Interviewer: The target is a DUF2299 domain-containing protein from Sulfolobaceae.

Target sequence: MFDKSVDKQIEDWLRELGLVASRPPQAKEFFHVVATPPQGGPTISVVRVNDSSKFYIIAMGIGIHPTHVSALMALNREERIKFIIDLQLEALRYGVDFVALPPNQEIPNVIQVSKPIFIDGLTANEFINTLLNVRNAGVSIMLKFTQRFGPYEPQQQTSLKYT

Starting minibinder: MSAEEFLAGILIALAQKFAEGNPRIAELLDQAYERGYMAARVAKGEVTPEEAEELYRELEELADEFGEEYNRRQ

Predicted complex (target, then binder):
């Protein structure tokens, strides 16, 4: 049986990690909180899409800076594919899922890393480790852009526009 | 990242993870890919507000279908 007290437990764990949790004002999901480090830095979403879902998704969206989009466009096809595969390998290294948006395009605008946590496996340890792995994968991807193309880090994005 | 992009990305990730050996989830993945293309257009401001609302409802329906299929397999 799913219980909204689990949603509260998620918020409590985020607070214990020293993260500021807030609901995006335009959020449409049944449960959506954005965890933000108090000093600034990458933000992470924790969502449950609908009331009956038996899992949470921890996700981070990475908007690719226009300068880096231009740099990707300037690569030949072989080098571009190699670079995108390297990003996918970073997600695999951290055991998280990778999606490029729009899908099936040579040049993505957004990369999303994510991992589900099913409620029957939800513990503080599982939540914290998953959150850190998603965050670390996202940071690693941002660093890959900087390493290859120089300083203009991909923009940190939530599921909703910054407002 | 728009709400449409975020939800489409989540659905693609979930469907990719569970599609092997499940033709119904593989069909949901195909539908999620198509909505992901549309979500990128929403993010660029290339659709009307009414079209964006319809896209989000379609994504919610896909999320419900995924949840039902996942639970059936449990």
């Amino acid at each position: 049986m799913f219980d909204k007290s689990v949603d509260k437990q998620i918020e409590d764990w985020l607070r214990e990690l020293g993260l500021v949790a807030s609901r995006p004002p335009q959020a449409k999901e049944f449960f959506h909180v954005v965890a933000t480090p108090p000093q600034g830095g990458p933000t992470i979403s924790v969502v449950r899409v609908n009331d009956s879902s038996k899992f949470y998704i921890i996700a981070m969206g990475i908007g690719i800076h226009p300068t880096h989009v231009s740099a990707l466009m300037a690569l030949n096809r072989e080098e571009r594919i190699k670079f995108i595969i390297d990003l996918q390998l970073e997600a695999l290294r951290y055991g998280v899922d990778f999606v490029a948006l729009p899908p099936n395009q040579e040049i993505p605008n957004v990369i999303q890393v994510s991992k589900p946590i099913f409620i029957d496996g939800l513990t503080a340890n599982e939540f914290i480790n998953t959150l850190l792995n998603v965050r670390n994968a996202g940071v690693s991807i941002m660093l890959k852009f900087t390493q290859r193309f120089g300083p203009y880090e991909p923009q940190q994005q939530t599921s909703l526009k910054y407002t | 990242m728009s709400a449409e992009e975020f939800l489409a990305g989540i659905l693609i990730a979930l469907a990719q993870k569970f599609a092997e050996g499940n033709p119904r989830i593989a069909e949901l993945l195909d539908q999620a890919y198509e909505r992901g293309y549309m979500a990128a257009r929403v993010a660029k401001g290339e659709v009307t507000p009414e079209e964006a609302e319809e896209l989000y409802r379609e994504l919610e329906e896909l999320a419900d279908e995924f949840g039902e299929e996942y639970n059936r397999r449990q």

Designer: None of these binders has been made or tested; their structures and binding effects are all predictions.

Interviewer: The first trial changes the binder's methionine 1 to glutamine and phenylalanine 6 to tyrosine. What happens?

Designer: Predicted affinity falls sharply, and no reliable pose emerges. Met1, before the first helix, lay against the target's Val110, while Phe6, within that helix, nestled among the target's His32, Ser45, Val47 and Ala59. Both replacements add polarity, and either could be responsible.

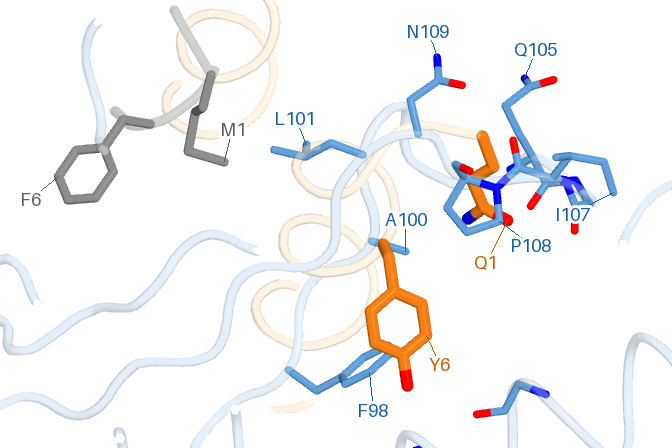
Glutamine 1 and tyrosine 6 overlaid on the earlier pose near the target's Phe98 and Leu101, with old side chains gray, new ones orange and target residues blue. Throughout, dashed lines are the polar contacts of just the one model drawn; a bond that most other predictions lack is treated as absent in the text.

Interviewer: What about methionine 1 to leucine with tyrosine 56 to phenylalanine?

Designer: That comes out behind in the prediction. Leu1 keeps the target's Val110 but loses its Gly61, Gln112 and Gln157. Phe56, in the third helix, still meets the target's Lys28. Branched leucine may fit less well than flexible methionine, though neither replacement is isolated.

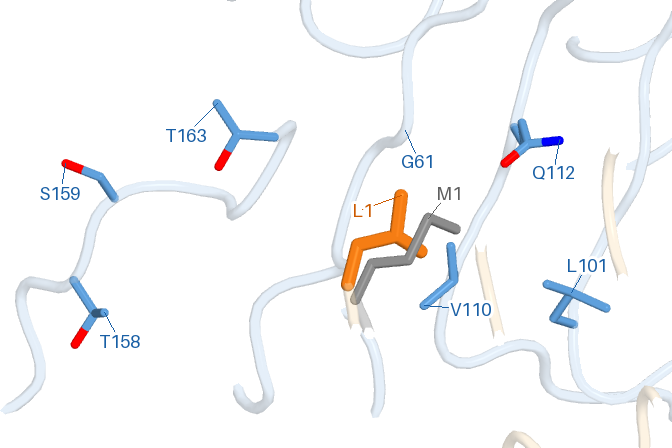
Methionine 1 to leucine, near the target's Val110 and Thr163.

Interviewer: And alanine 63 to phenylalanine?

Designer: It is predicted to bind more tightly and becomes the best design so far. From the third helix, alanine reached only the target's Val49. The ring also reaches the target's Phe55, probably covering more nonpolar surface.

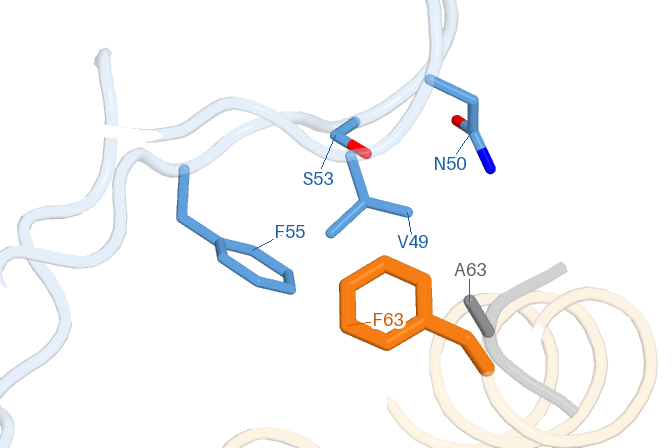
Alanine 63 to phenylalanine, beside the target's Val49 and Phe55.

Interviewer: On that design, phenylalanine 6 to tyrosine and phenylalanine 63 to tyrosine?

Designer: The pair is predicted to be severely damaging, leaving no dependable pose. Both rings occupied largely nonpolar sites, where an added hydroxyl may lack room or a partner.

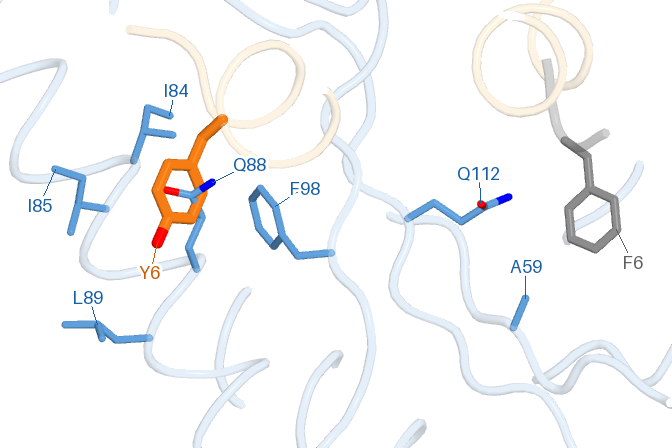
Phenylalanine 6 to tyrosine, overlaid on the earlier pose near the target's Ala59 and Gln112.

Interviewer: How about leucine 14 to tyrosine?

Designer: This is expected to be a weaker binder. The first-helix position still touches the target's Phe55, Ile57 and Pro116, but the binder's Lys17 loses some contact with the target's Asp97. The larger ring may crowd its neighbours.

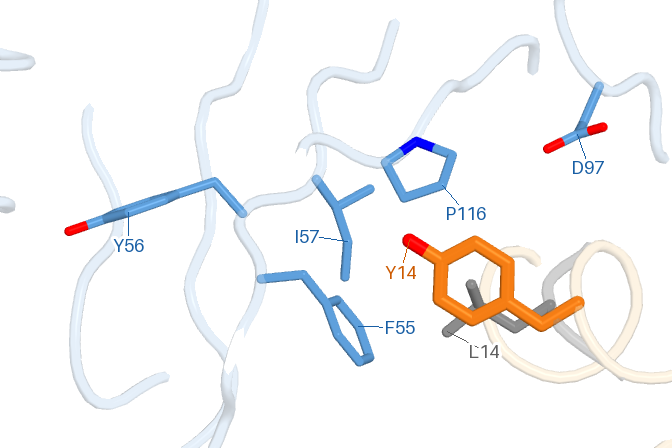
Leucine 14 to tyrosine, among the target's Phe55, Ile57 and Pro116.

Interviewer: Alanine 13 to histidine, together with aspartate 64 to histidine?

Designer: They come out far behind in the prediction. His13, in the first helix, adds hydrogen bonds to the target's Asp97 and Ser114. His64, in the third, trades a hydrogen bond with the target's Asn50 for contact with its Glu29. The new bonds may not repay that loss or the extra bulk.

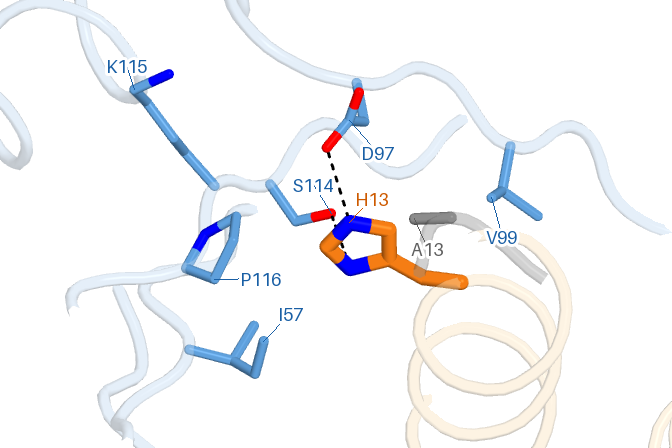
Alanine 13 to histidine, near the target's Asp97 and Ser114.

Interviewer: What if leucine 14 to tyrosine comes with asparagine 71 to aspartate?

Designer: Predicted affinity drops steeply, further than with Tyr14 alone. That implicates Asp71, late in the third helix, although it turns a glancing contact with the target's Lys54 into a salt bridge. The contacts don't explain the extra cost.

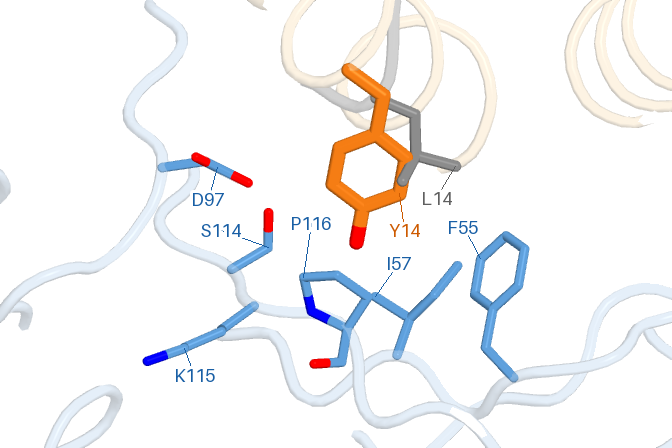
Leucine 14 to tyrosine, near the target's Phe55, Ile57 and Asp97.

Interviewer: And lysine 17 to tyrosine?

Designer: It is predicted to bind much more weakly. This first-helix lysine formed a salt bridge with the target's Asp97. Tyrosine rests against the target's Pro116 instead, which apparently cannot make up for the lost charge pairing.

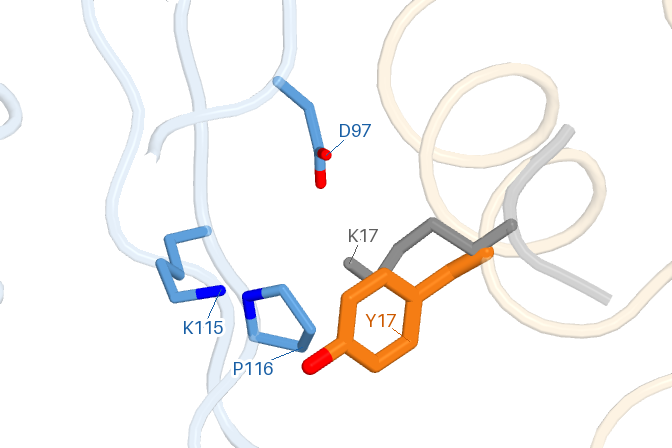
Lysine 17 to tyrosine, near the target's Asp97 and Pro116.

Interviewer: Lysine 44 to isoleucine?

Designer: That is predicted to be tolerated, without gain, so it is not kept. The second-helix lysine only grazed the target's Asn109, and isoleucine makes no lasting contact.

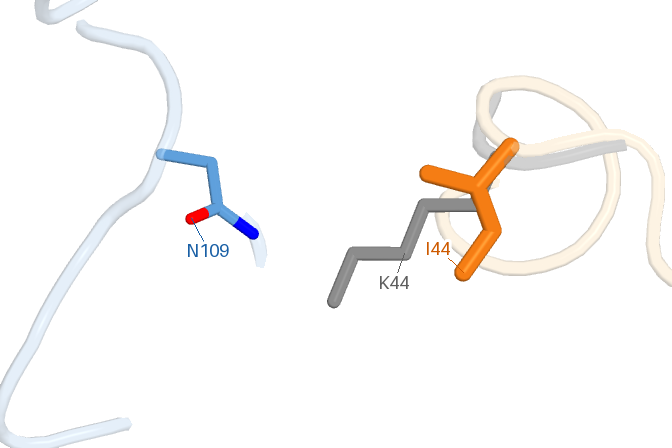
Lysine 44 to isoleucine, near the target's Asn109.

Interviewer: What about glutamate 4 to asparagine with leucine 14 to glutamate?

Designer: Predicted affinity plunges, and the pose becomes uncertain. Glu4, early in the first helix, had a salt bridge with the target's Lys28. Glu14 would put a charge against the target's nonpolar Phe55 and Ile57, which I suspect costs more.

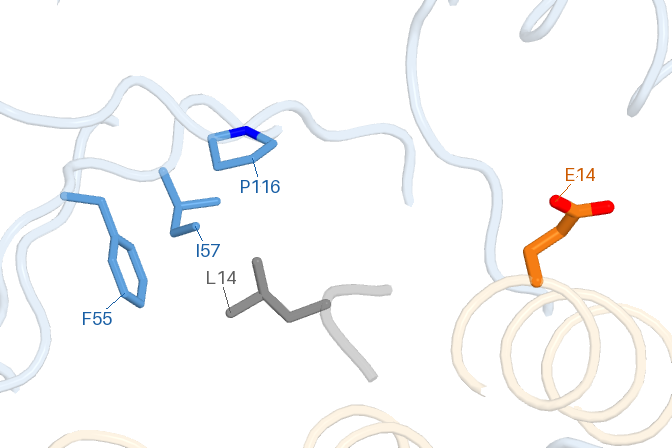
Leucine 14 to glutamate, overlaid on the earlier pose by the target's Phe55, Ile57 and Pro116.

Interviewer: And isoleucine 12 to asparagine?

Designer: It is predicted to be highly damaging, with no trustworthy pose. From the first helix, Ile12 covered the target's Val99 and Pro103. A polar amide is probably a poor match for that greasy surface.

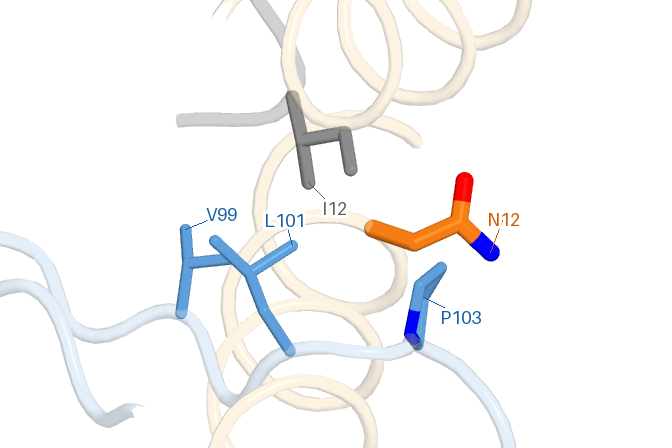
Isoleucine 12 to asparagine, overlaid on the earlier pose by the target's Val99 and Pro103.

Interviewer: Glutamate 4 to glutamine, plus glutamate 60 to methionine?

Designer: The pair is predicted to be advantageous and gives the best design so far. Gln4 surrenders the salt bridge, while Met60, in the third helix, reaches the target's Val49 where glutamate had no stable contact. The binder's Ala3 also gains a backbone hydrogen bond with the target's Lys161. Added nonpolar contact may help, but the credit cannot be divided.

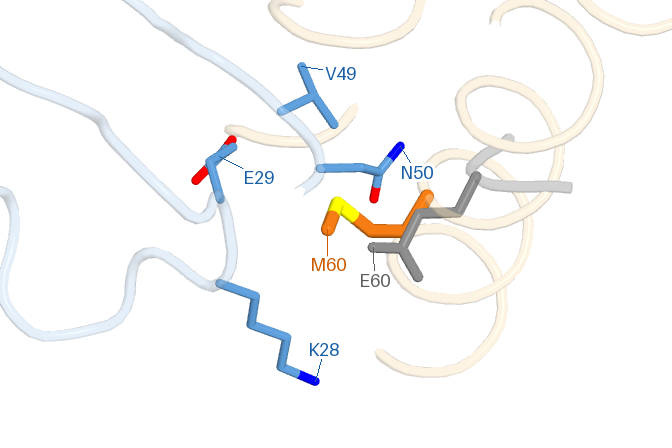
Glutamate 60 to methionine, near the target's Val49 and Asn50.

Interviewer: From there, tyrosine 56 to glutamate?

Designer: Predicted affinity falls. Tyr56 lay against the target's Lys28 and Tyr162 and hydrogen-bonded to its Glu29 and Lys28 backbone. Glutamate merely brushes Glu29, a like charge, so losing the ring's contacts probably matters.

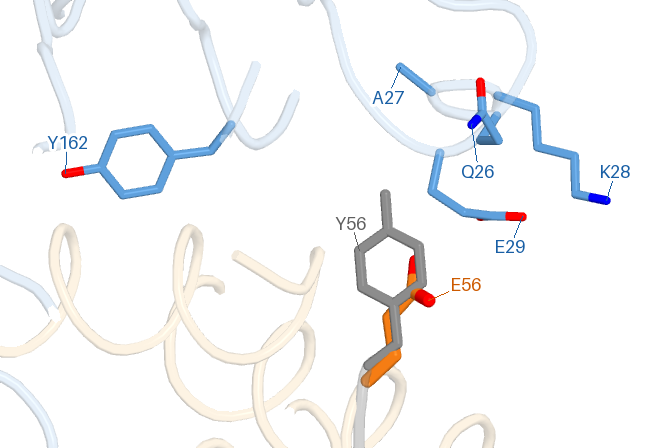
Tyrosine 56 to glutamate, near the target's Lys28, Glu29 and Tyr162.

Interviewer: Phenylalanine 6 to tyrosine with phenylalanine 63 to methionine?

Designer: This is expected to be a far weaker binder. Met63 retains the target's Val49, but Tyr6 loses the target's His32 and Val47. Tyr6 has now appeared in three large predicted losses, which makes it suspect, though it never came alone.

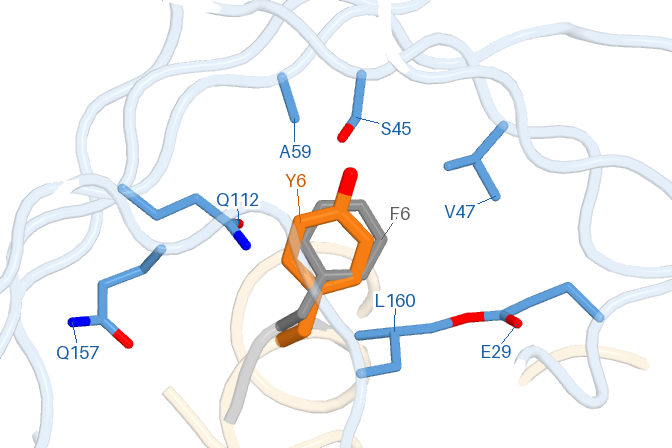
Phenylalanine 6 to tyrosine, among the target's Ser45, Val47 and Ala59.

Interviewer: How about phenylalanine 66 to asparagine?

Designer: It comes out well behind in the prediction. The third-helix ring leaned on the target's Phe55; asparagine makes no sustained contact, and the binder shifts. That aromatic side chain may help hold it in position.

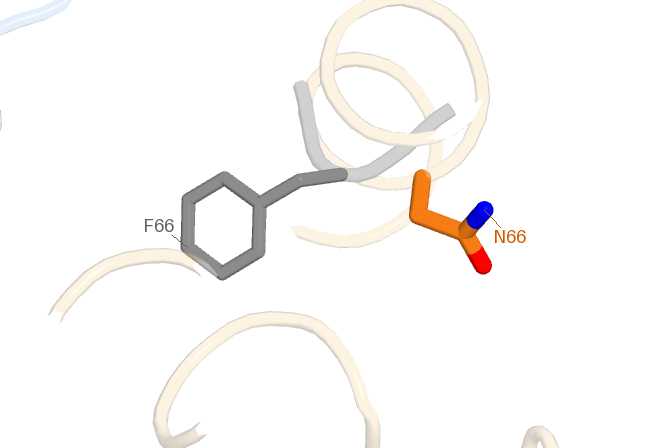
Phenylalanine 66 to asparagine, with the old binder overlaid on the new pose and no target residue near enough to draw.

Interviewer: And the binder's valine 47 to glycine with glycine 67 to histidine?

Designer: Predicted affinity rises, making this the best design so far. Position 47, in a loop, stays off the target. His67, in the third helix, hydrogen-bonds to the target's Asn50 and Ser53 and touches its Phe55, where glycine offered nothing. Histidine is the likelier contributor, though it is not isolated.

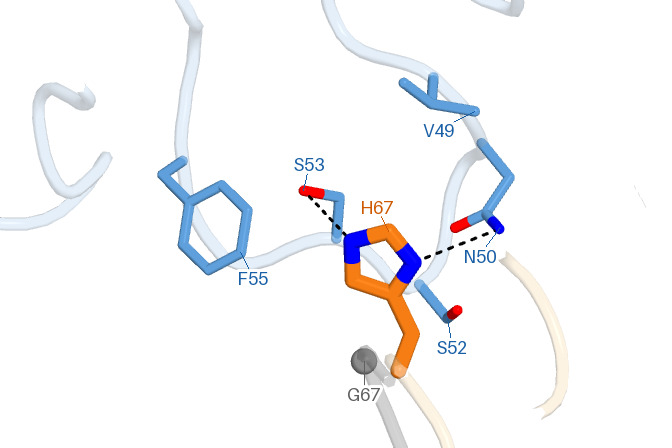
Glycine 67 to histidine, beside the target's Asn50, Ser53 and Phe55.

Interviewer: With those in place, glutamate 5 to isoleucine and glutamine 16 to glutamate?

Designer: Predicted affinity is essentially unchanged, and neither is kept. Both sit in the first helix. Ile5 firms up a faint contact with the target's Val110, while position 16 still just skims the target's Phe98 and Val99.

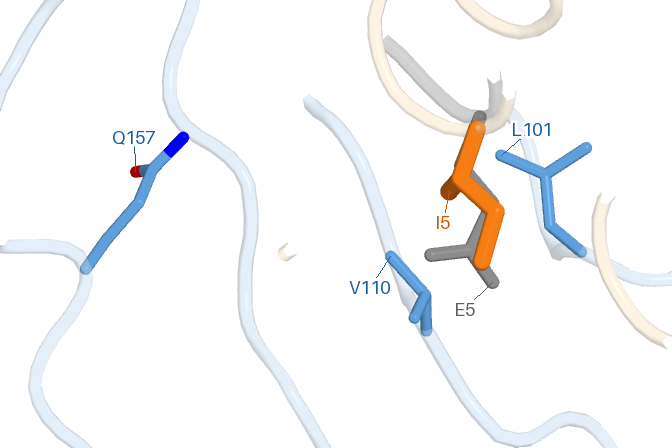
Glutamate 5 to isoleucine, near the target's Leu101 and Val110.

Interviewer: Phenylalanine 6 to asparagine with tyrosine 56 to tryptophan?

Designer: The pair is predicted to be tolerated, but is not carried forward. Asn6 swaps the ring's packing for hydrogen bonds to the target's His32, Ser45 and Gln112. Trp56 leaves tyrosine's partners for the target's Gln26 and Ala27. Position 6 apparently accepts a polar group that finds partners, although the replacements could offset each other.

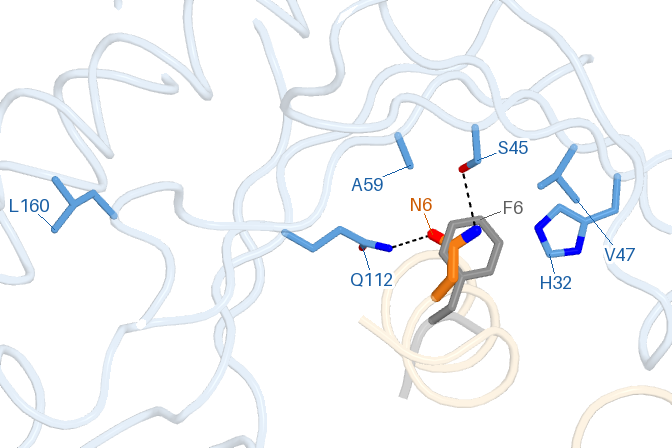
Phenylalanine 6 to asparagine, among the target's His32, Ser45 and Gln112.

Interviewer: And phenylalanine 6 to isoleucine with asparagine 71 to glutamine?

Designer: That is predicted to bind more weakly. Ile6 makes only light contact in the pocket, and Gln71 loses asparagine's hydrogen bond to the target's Ser52 backbone. Either poorer fit could account for it.

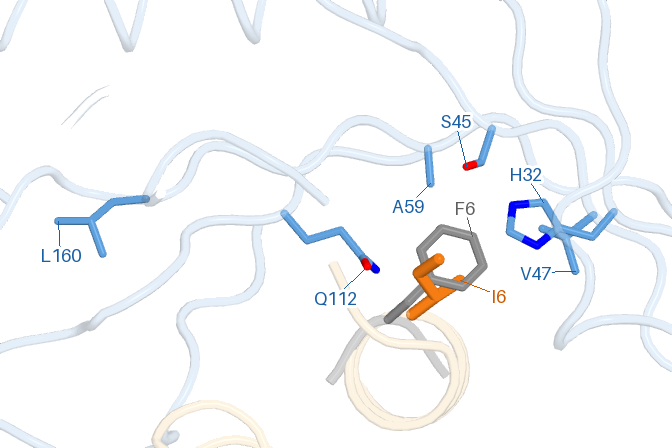
Phenylalanine 6 to isoleucine, near the target's His32, Ser45 and Val47.

Interviewer: Which design is best overall?

Designer: The one combining alanine 63 to phenylalanine, glutamate 4 to glutamine, glutamate 60 to methionine, valine 47 to glycine and glycine 67 to histidine. It is predicted to bind far more tightly than the start.

Final sequence: MSAQEFLAGILIALAQKFAEGNPRIAELLDQAYERGYMAARVAKGEGTPEEAEELYRELMELFDEFHEEYNRRQ

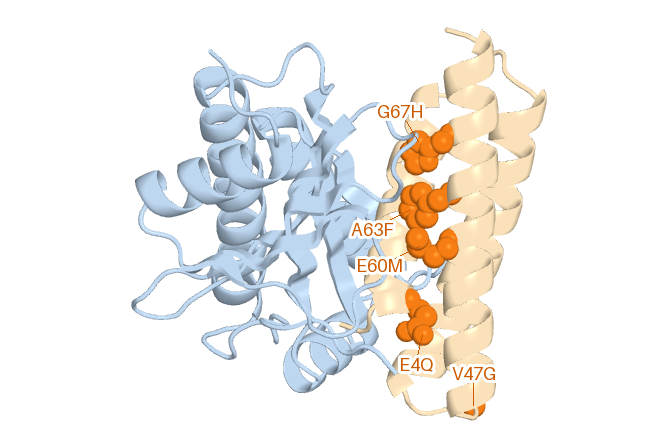
The final complex, with the target pale blue, the binder pale orange and changed side chains as orange spheres.

Interviewer: So what does this target want from a binder?

Designer: Along the binder's first helix, the predictions favor nonpolar Ile12 on the target's Val99 and Pro103, Leu14 on its Phe55 and Ile57, and positive Lys17 against its Asp97. Position 6 suits phenylalanine, or possibly a hydrogen-bonding asparagine.

Along the third helix, they favor an aromatic residue at 56, nonpolar Met60 and Phe63 over the target's Val49, and keeping Phe66. The binder's Asp64, His67 and Asn71 supply hydrogen bonds to the target's loop from Asn50 to Ser53.

They disfavor asparagine at 12 or 66, tyrosine at 14 or 17, and glutamate at 56. With less certainty, since these came paired, they also disfavor tyrosine at 6, glutamate at 14 and aspartate at 71.